Side-chain swaps in a nanobody against peptidylglycine monooxygenase

The target was an arthropod peptidylglycine monooxygenase: METKKVFDLFLYNAWSIIYAWARDAPALILPDGVGFKVGKGSLLKYLVLQVHYAHIDQFKDGSTDDSGITLHITKQPLTKLAGVYVLGTGGGIPPNSIENMESSCKISENKTLYPFAYRVHTHSLGKVVSGYVIKNNEWIELGKRDPLTPQMFYNINYNGTITYGDRLAARCTMKSERDKWTYVGTTNNDEMCNFYLMYYVTDDEPLYDKFCFSMGPPRYYWRKDGLINIPDSEASAL

The starting binder was a nanobody, numbered sequentially like the target: QVQLVESGGGLVQAEGSLRLSCLVSGDISMILLAGWYRQAPGKQREFVARIVLNFPDDYADSVRGRFTISKDNSKKTLYLQMGSLQPEDTAVYYCRLKSDGDYWGQGTQVTVSS

This is the structural model for those sequences.
């Protein structure tokens, strides 16, 4: 595999990333009977394949590239519909510091979610990204990863559900050796802190409320939200 | 403490336009995720539009192409430009900010006459 390519596949109208590939990433295989609902009459009408190249000099002579992905589709109605829930933060990272960028939201829709995959995303300052479901003040890990490893969807080992009133939480542990503050933004000189949760519902529609953004440092931390039983050392360590 | 105040509602004839504003006050430096919802008499509150940082704006199918959400970070104001209004758009429109907490405005009435 060429180490100079990164693929992002997302559904345009809802802007959900449903597959990301870098360096030998395996195919995304959904659980049996699960599919994303797309196309005419849905909120998800367009599919965008974004390809990132490290260098383009080989294409300046008119050479082309035929990179792509294979999609498995069906027209059959499915009872298990997939969705993606995104946790993220705003905020900033002081110079020469270690900072925790944290998010948390209650699930406010009366649905039963069956989580099965997660993806993490930071730019270069991320060290650990971890995600949890909180049930009755007990933290259950959904996934944890070095964000500088391939940014793809990985399996969730948790076999339970996420339901109304449960909380989802994510932490990006960041380390900056920069001489200036780093803020959330879209460029490589900025940062991002995102945890993507892929789940399915049975005989129901995926979450309508699919974003959880918290203010981030210094305005928001889990402890400022009154969360208890926080797995502080585990959430920042691989 | 975060507070949201909507304005710009009123009575308008079908096919008319209105622009709603939502002033965000309190200790927020920028709007990360915020949106508009509406509630007609006797119906459940429904999603209209939202802005999510670093993602494209999101719209309910019933308003896509007619309504445009936007924001002005310097004024801490969220906007909803509503065009081609129909009687079905009659509702109380609420501004929502979801971040450290779930904040709602008091609402502004939009009435579209035929």
């Amino acid at each position: 595999m060429e180490t100079k390519k990164v693929f992002d596949l997302f559904l345009y109208n809802a802007w959900s990333i449903i597959y990301a590939w870098a360096r030998d990433a395996p195919a995304l295989i959904l659980p049996d009977g699960v599919g994303f609902k797309v196309g005419k009459g849905s909120l998800l009408k367009y599919l965008v394949l974004q390809v990132h190249y490290a260098h383009i000099d080989q294409f300046k002579d008119g050479s082309t590239d035929d990179s792509g992905i294979t999609l498995h589709i069906t027209k059959q109605p499915l009872t298990k519909l997939a969705g993606v829930y995104v946790l993220g933060t705003g905020g900033g990272i002081p110079p020469n510091s270690i900072e925790n960028m944290e998010s948390s939201c209650k699930i406010s829709e009366n649905k039963t979610l069956y989580p099965f995959a997660y993806r993490v995303h930071t730019h270069s300052l991320g060290k650990v990204v971890s995600g949890y479901v909180i049930k009755n003040n007990e933290w259950i890990e959904l996934g944890k990863r070095d964000p500088l490893t391939p940014q793809m969807f990985y399996n969730i080992n948790y076999n339970g559900t996420i339901t109304y009133g449960d909380r989802l939480a994510a932490r990006c542990t960041m380390k900056s050796e920069r001489d200036k503050w780093t803020y959330v933004g879209t460029t490589n000189n900025d940062e991002m802190c995102n945890f993507y949760l892929m789940y399915y519902v049975t005989d129901d529609e995926p979450l309508y409320d699919k974003f959880c953004f918290s203010m981030g440092p210094p305005r928001y931390y889990w402890r400022k939200d009154g969360l208890i039983n926080i797995p502080d050392s585990e959430a920042s360590a691989l | 403490q975060v507070q949201l105040v909507e304005s710009g509602g009123g009575l308008v004839q079908a096919e008319g336009s209105l622009r709603l504003s939502c002033l965000v006050s309190g200790d927020i430096s920028m709007i990360l995720l915020a949106g508009w919802y509406r509630q007609a008499p006797g119906k459940q509150r429904e999603f209209v539009a939202r802005i999510v940082l670093n993602f494209p704006d999101d719209y309910a199918d019933s308003v896509r192409g007619r309504f445009t959400i936007s924001k002005d970070n310097s004024k801490k104001t969220l906007y909803l430009q509503m065009g081609s209004l129909q009687p079905e758009d009659t509702a109380v429109y609420y501004c929502r900010l979801k971040s450290d907490g779930d904040y709602w405005g008091q609402g502004t009435q939009v009435t579209v006459s035929s």

Structures and outcomes alike were computed rather than measured, with each effect judged by comparing predicted interfaces.

The first variant changed binder Asp57 to Asn in CDR2, and the swap was computed to be favorable. Neither residue had a lasting contact with the target, so the contacts did not explain why removing the negative charge helped. This variant became the running best.

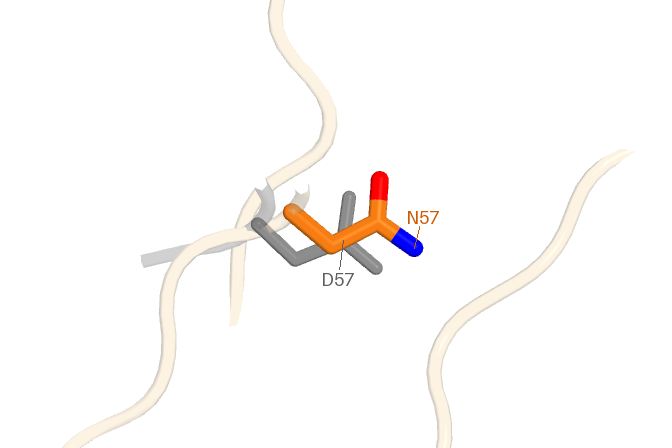
Asp57 to Asn, with the old side chain gray and the new one orange; target residues, blue in other close-ups, are too distant to appear. Throughout, dashed lines are the polar contacts of just the one model drawn; the text counts only contacts that most of the models share.

Swapping Met30 to Gln in CDR1 was computed to be unfavorable. The methionine had no consistent target partner, and the glutamine variant could not be placed reliably, which left the cause unclear. Met30 stayed.

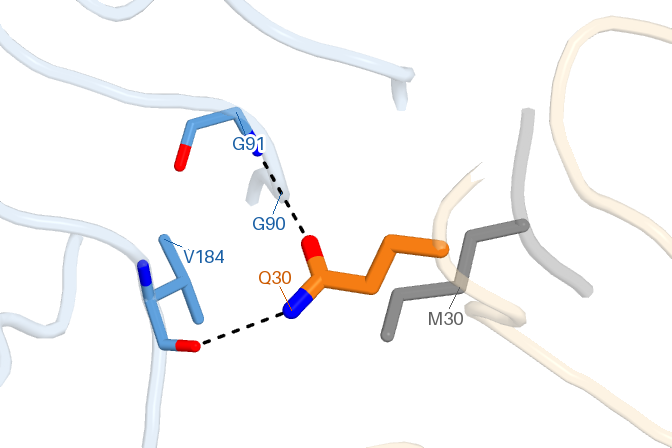
Met30 to Gln, with target Gly90, Gly91 and Val184.

Ser29 to Pro came out roughly neutral in the calculation. Serine had rested against target Arg219, and proline touched both Arg219 and Met215. The added contact brought no clear benefit, so the running best was unchanged.

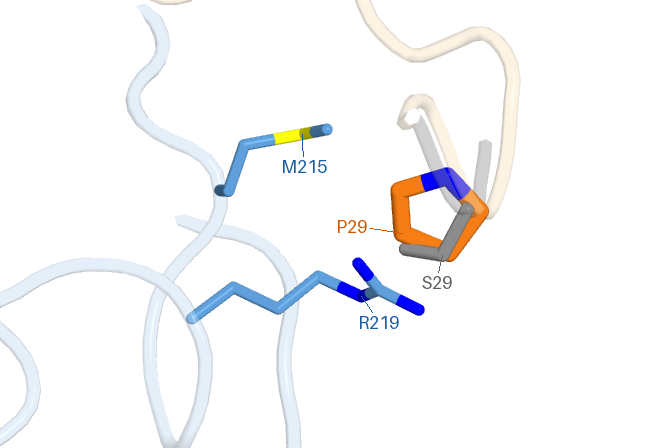
Ser29 to Pro, with target Met215 and Arg219.

A variant combining Leu32 to Ile, Val52 to Leu and Leu53 to Met was computed to be strongly unfavorable. Leu32 had lain against target Gly90 and Met215, Val52 against Phe211 and Phe213, and Leu53 against Val184 and Phe213. No dependable binding geometry emerged afterward. All three replacements were hydrophobic, which suggested that shape mattered too, although no single swap could be blamed.

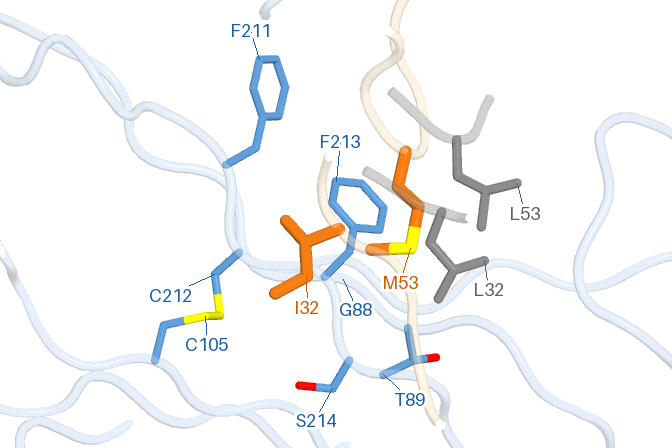
Leu32 to Ile and Leu53 to Met, overlaid on the earlier pose near target Phe211, Phe213 and Ser214.

For Val52 to Pro, the computed effect was favorable. Proline met the same target rings as valine, Phe211 and Phe213, while contacts shifted elsewhere. Binder Leu32 left target Gly90 for Phe213 and Ser214, and binder Arg50 came near the similarly charged target Lys210. Target Arg219 lost its salt bridge with binder Asp27 and its packing with binder Ser29. Because proline restricts the backbone, it may have held CDR2 in a shape suited to the aromatic patch. Pro52 joined Asn57 in the running best.

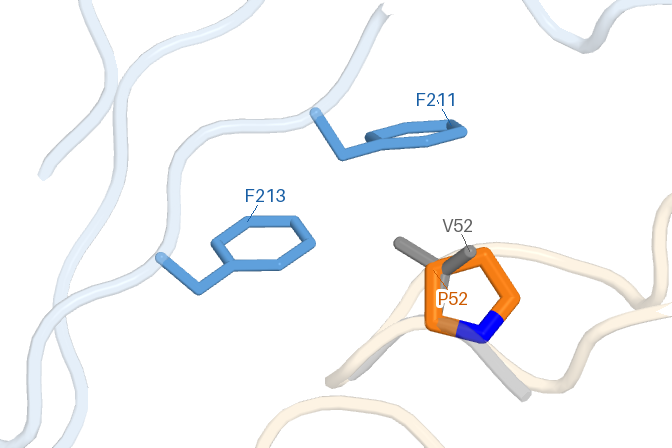
Val52 to Pro, with target Phe211 and Phe213.

Made together, Ile28 to Val, Ser29 to Pro and Met30 to Gln were computed to be favorable. Position 28 had no regular target contact before or after. Position 29 exchanged a hydrogen bond to target Arg219 for packing against Met215 and Arg219. Met30, which by now lay against target Gly90 and Met215, gave way to a glutamine that hydrogen-bonded to the Gly91 backbone. Binder Asp100 lost a salt bridge to target Arg219.

All three swaps were carried forward. Two had brought no gain when tried singly, so the benefit may have depended on their pairing, on Val28 or on the presence of Pro52.

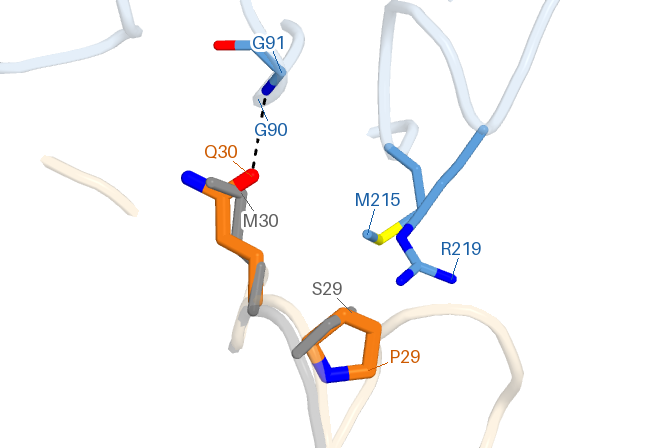
Met30 to Gln and Ser29 to Pro, with target Gly90, Gly91, Met215 and Arg219.

Changing Pro56 to Tyr was computed to be unfavorable. Proline had fitted against target Ala14 and Trp15, whereas tyrosine kept only Trp15. The compact, rigid proline probably suited this spot better than a large aromatic side chain, and it was retained.

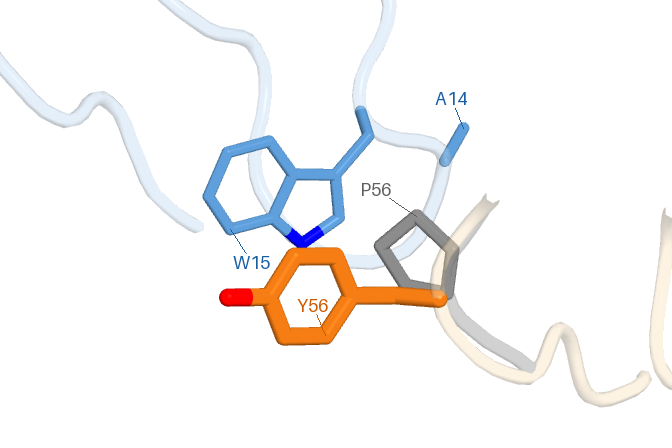
Pro56 to Tyr, with target Ala14 and Trp15.

Phe55 to Gly gave an unfavorable computed result. The phenyl ring had nestled among target Val86, Tyr196, Phe211 and Phe213, and glycine kept none of these contacts. Binder Asn54 moved from target Thr186 to Met192 and hydrogen-bonded to Asn194, while binder Asp58 reached target Trp15. These gains apparently could not replace a ring in a hydrophobic cluster, and the running best kept Phe55.

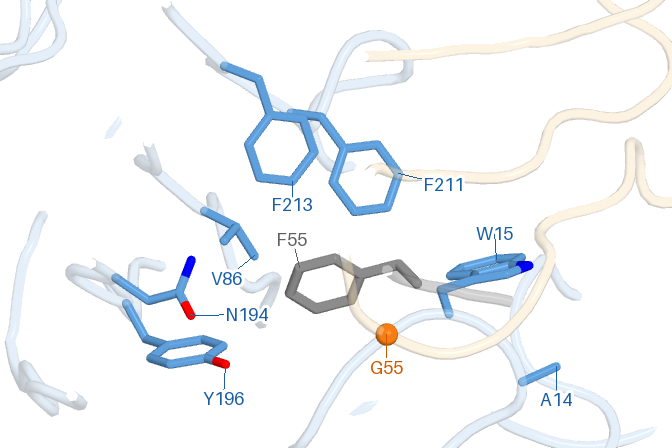
Phe55 to Gly, with target Trp15, Val86, Asn194, Tyr196, Phe211 and Phe213.

The combination of Arg50 to Lys, Pro52 to Glu and Pro56 to Ala was computed to be highly unfavorable. Arg50, though close to the positive target Lys210, had hydrogen-bonded to the Tyr208 backbone and leaned on Phe211. Pro52 had covered target Phe211 and Phe213, and Pro56 had covered Ala14 and Trp15. The variant's placement was uncertain. A carboxylate beside nonpolar rings was one plausible cost, but it could not be separated from the loss of the arginine and both prolines.

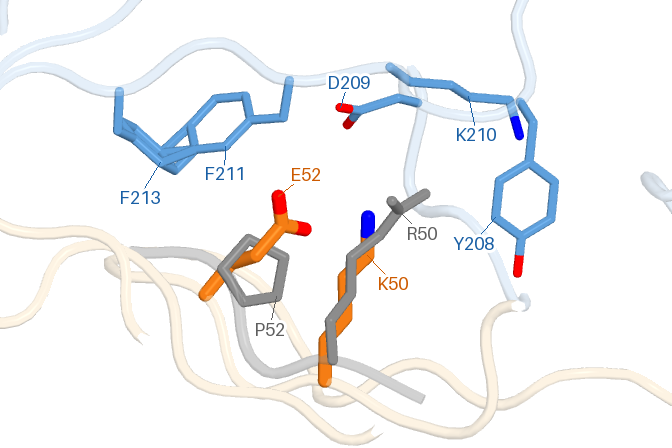
Arg50 to Lys and Pro52 to Glu, with target Tyr208, Lys210, Phe211 and Phe213.

With Leu53 to His, the computed outcome was unfavorable. Leucine had sat against target Phe213, while histidine only grazed that ring and Val184. The flatter, more polar side chain seemed a poorer match for this nonpolar surface, and the swap was dropped.

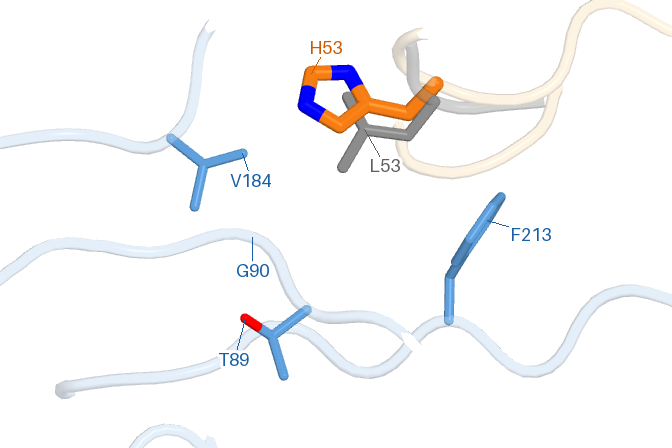
Leu53 to His, with target Val184 and Phe213.

Leu32 to Met, Phe55 to Lys and Asp58 to His were jointly computed to be very unfavorable. Leu32 had contacted target Phe213, Ser214 and Met215, Phe55 had occupied the hydrophobic cluster, and Asp58 had formed a salt bridge with target Lys210. No trustworthy complex was predicted for the variant. Putting a charge in place of the ring and removing the salt-bridging acid could both have contributed.

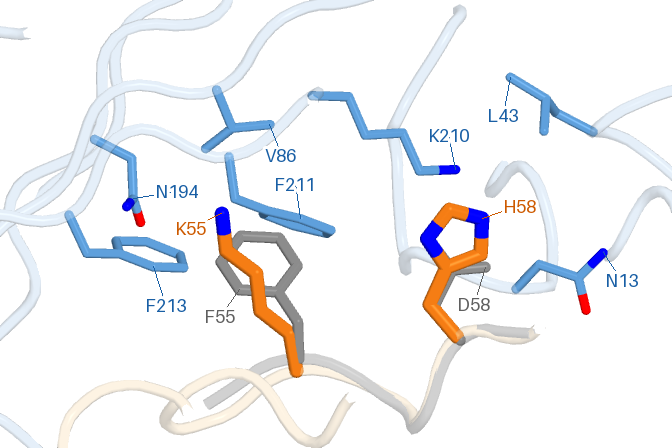
Phe55 to Lys and Asp58 to His, overlaid on the earlier pose near target Val86, Lys210, Phe211 and Phe213.

The single swap Leu53 to Trp was computed to be strongly unfavorable. Tryptophan lay against target Val184 and Gly185 instead of Phe213. Binder Pro29 lost target Met215, and binder Asn54 lost Thr186. New contacts did not compensate: binder Arg50 formed a salt bridge with target Asp209, binder Lys98 hydrogen-bonded to the target Phe213 backbone, and binder Asp100 met target Arg219. As with histidine, poorer packing on Phe213 was a likely cause, here perhaps because the ring was too bulky. Leu53 remained.

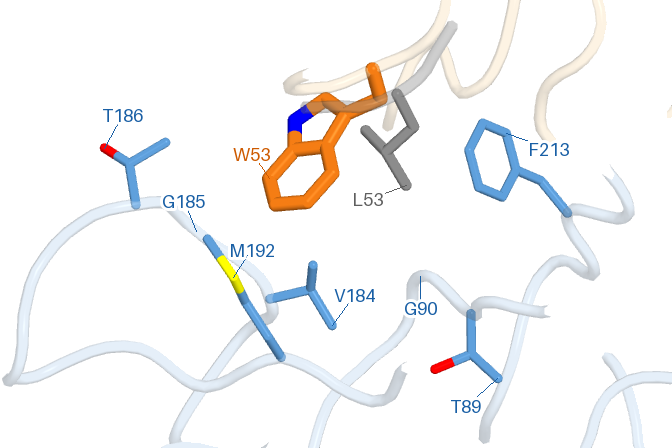
Leu53 to Trp, with target Val184, Gly185, Thr186 and Phe213.

A variant carrying Gln30 to Met, Pro56 to Leu and Ser99 to Leu had a sharply unfavorable computed effect. Gln30 had bonded to the backbone of target Gly91, Pro56 had rested on Ala14 and Trp15, and Ser99 in CDR3 had only brushed Met215. The variant could not be positioned with confidence, so the share of each swap remained unknown.

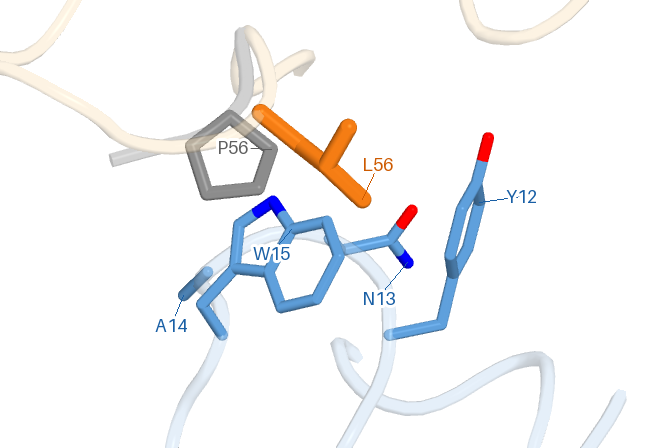
Pro56 to Leu, overlaid on the earlier pose near target Ala14 and Trp15.

Swapping Pro29 to Leu, Leu53 to Tyr and Phe55 to Leu was computed to be highly unfavorable. Pro29 had touched target Met215 and Arg219, while Leu53 and Phe55 had shared target Phe213. The prediction gave no reliable arrangement for the new side chains. Altering two partners of that ring at once may have been costly, as may losing the proline.

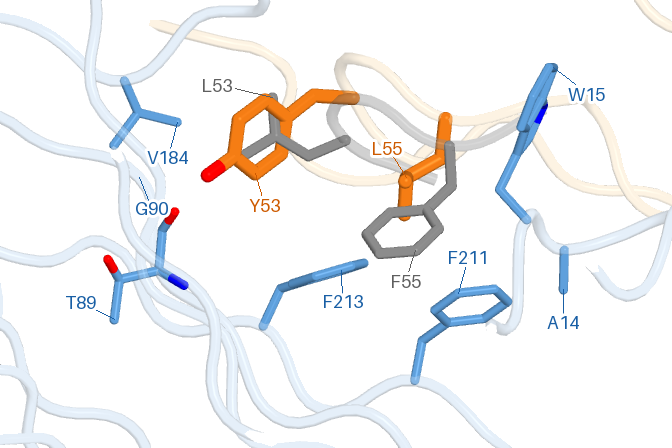
Leu53 to Tyr and Phe55 to Leu, overlaid on the earlier pose near target Trp15, Val184, Phe211 and Phe213.

On its own, Leu32 to Asn was computed to be very unfavorable. Leucine had spanned target Phe213, Ser214 and Met215, but asparagine reached only Phe213. The two side chains branch alike, so the result pointed to a need for nonpolar surface here. The running best kept Leu32.

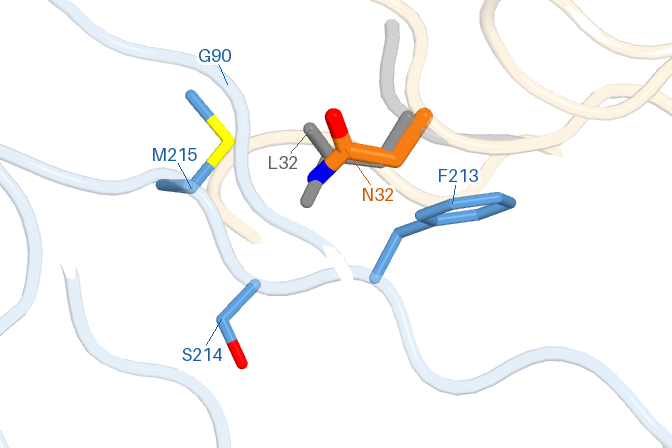
Leu32 to Asn, with target Phe213, Ser214 and Met215.

When Leu32 to Ile, Leu53 to His and Pro56 to Val were combined, the computed result was strongly unfavorable. Both leucines had pressed on target Phe213, and the proline on Ala14 and Trp15, but the variant had no well-defined placement. His53 had already been unfavorable alone, and the larger loss suggested that one or both of the other swaps added to the cost.

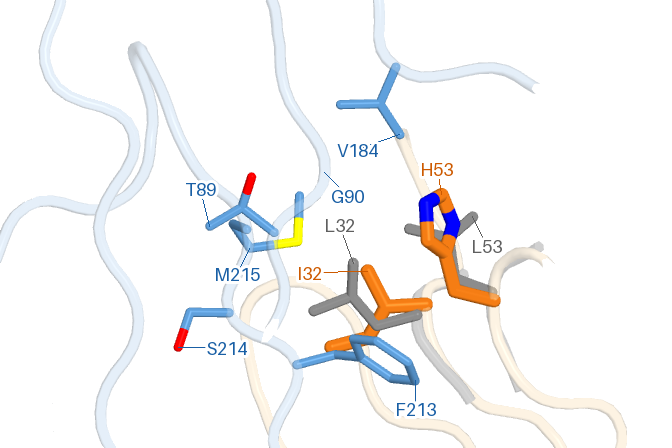
Leu32 to Ile and Leu53 to His, overlaid on the earlier pose near target Val184, Phe213 and Met215.

Gln30 to Glu was computed to be about neutral. Glutamate preserved the hydrogen bond to the backbone of target Gly91 and added contact with Gly90. An amide and an acid of the same length seemed to serve similarly, and Gln30 stayed.

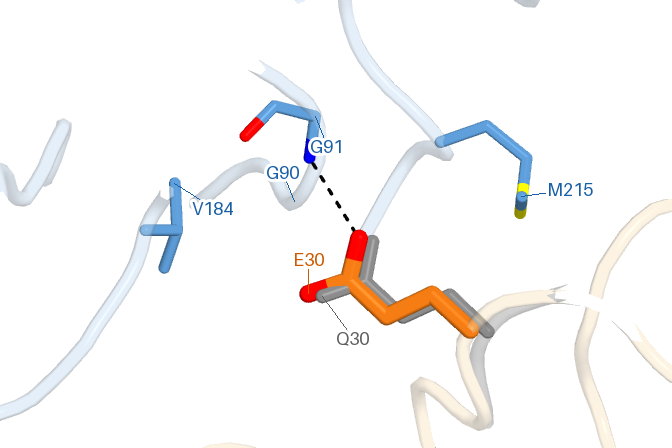
Gln30 to Glu, with target Gly90 and Gly91.

The best design overall carried Ile28 to Val, Ser29 to Pro, Met30 to Gln, Val52 to Pro and Asp57 to Asn. It was computed to be far more favorable than the start, and its interface was predicted with moderate confidence.

Its sequence was: QVQLVESGGGLVQAEGSLRLSCLVSGDVPQILLAGWYRQAPGKQREFVARIPLNFPNDYADSVRGRFTISKDNSKKTLYLQMGSLQPEDTAVYYCRLKSDGDYWGQGTQVTVSS

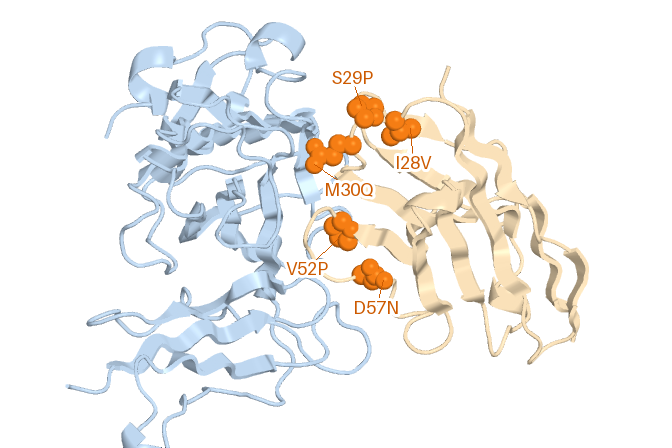
The final complex, with the target pale blue, the binder pale orange and side chains that differ from the start shown as orange spheres.

The predictions favored a binder that covered target Phe211 and Phe213 with closely fitting nonpolar side chains from CDR1 and CDR2. That meant leucine at binder positions 32 and 53, proline at 52, and a phenylalanine at 55 that also reached target Val86 and Tyr196. Beside this core, they favored a compact Pro56 against target Ala14 and Trp15.

Around the edge, the predictions favored binder Val28, Pro29 and Gln30 as a set, with either glutamine or glutamate at 30 bonding to the target Gly91 backbone, and Asn57 despite its lack of a direct contact. Binder Arg50 bonded to the target Tyr208 backbone and binder Asp58 paired with target Lys210, though neither was tested alone. The changes to avoid were a polar residue at 32, a polar or bulky ring at 53, loss of the side chain at 55 and a large aromatic at 56. Every variant that altered several core positions at once was computed to be strongly unfavorable, even when its swaps looked conservative.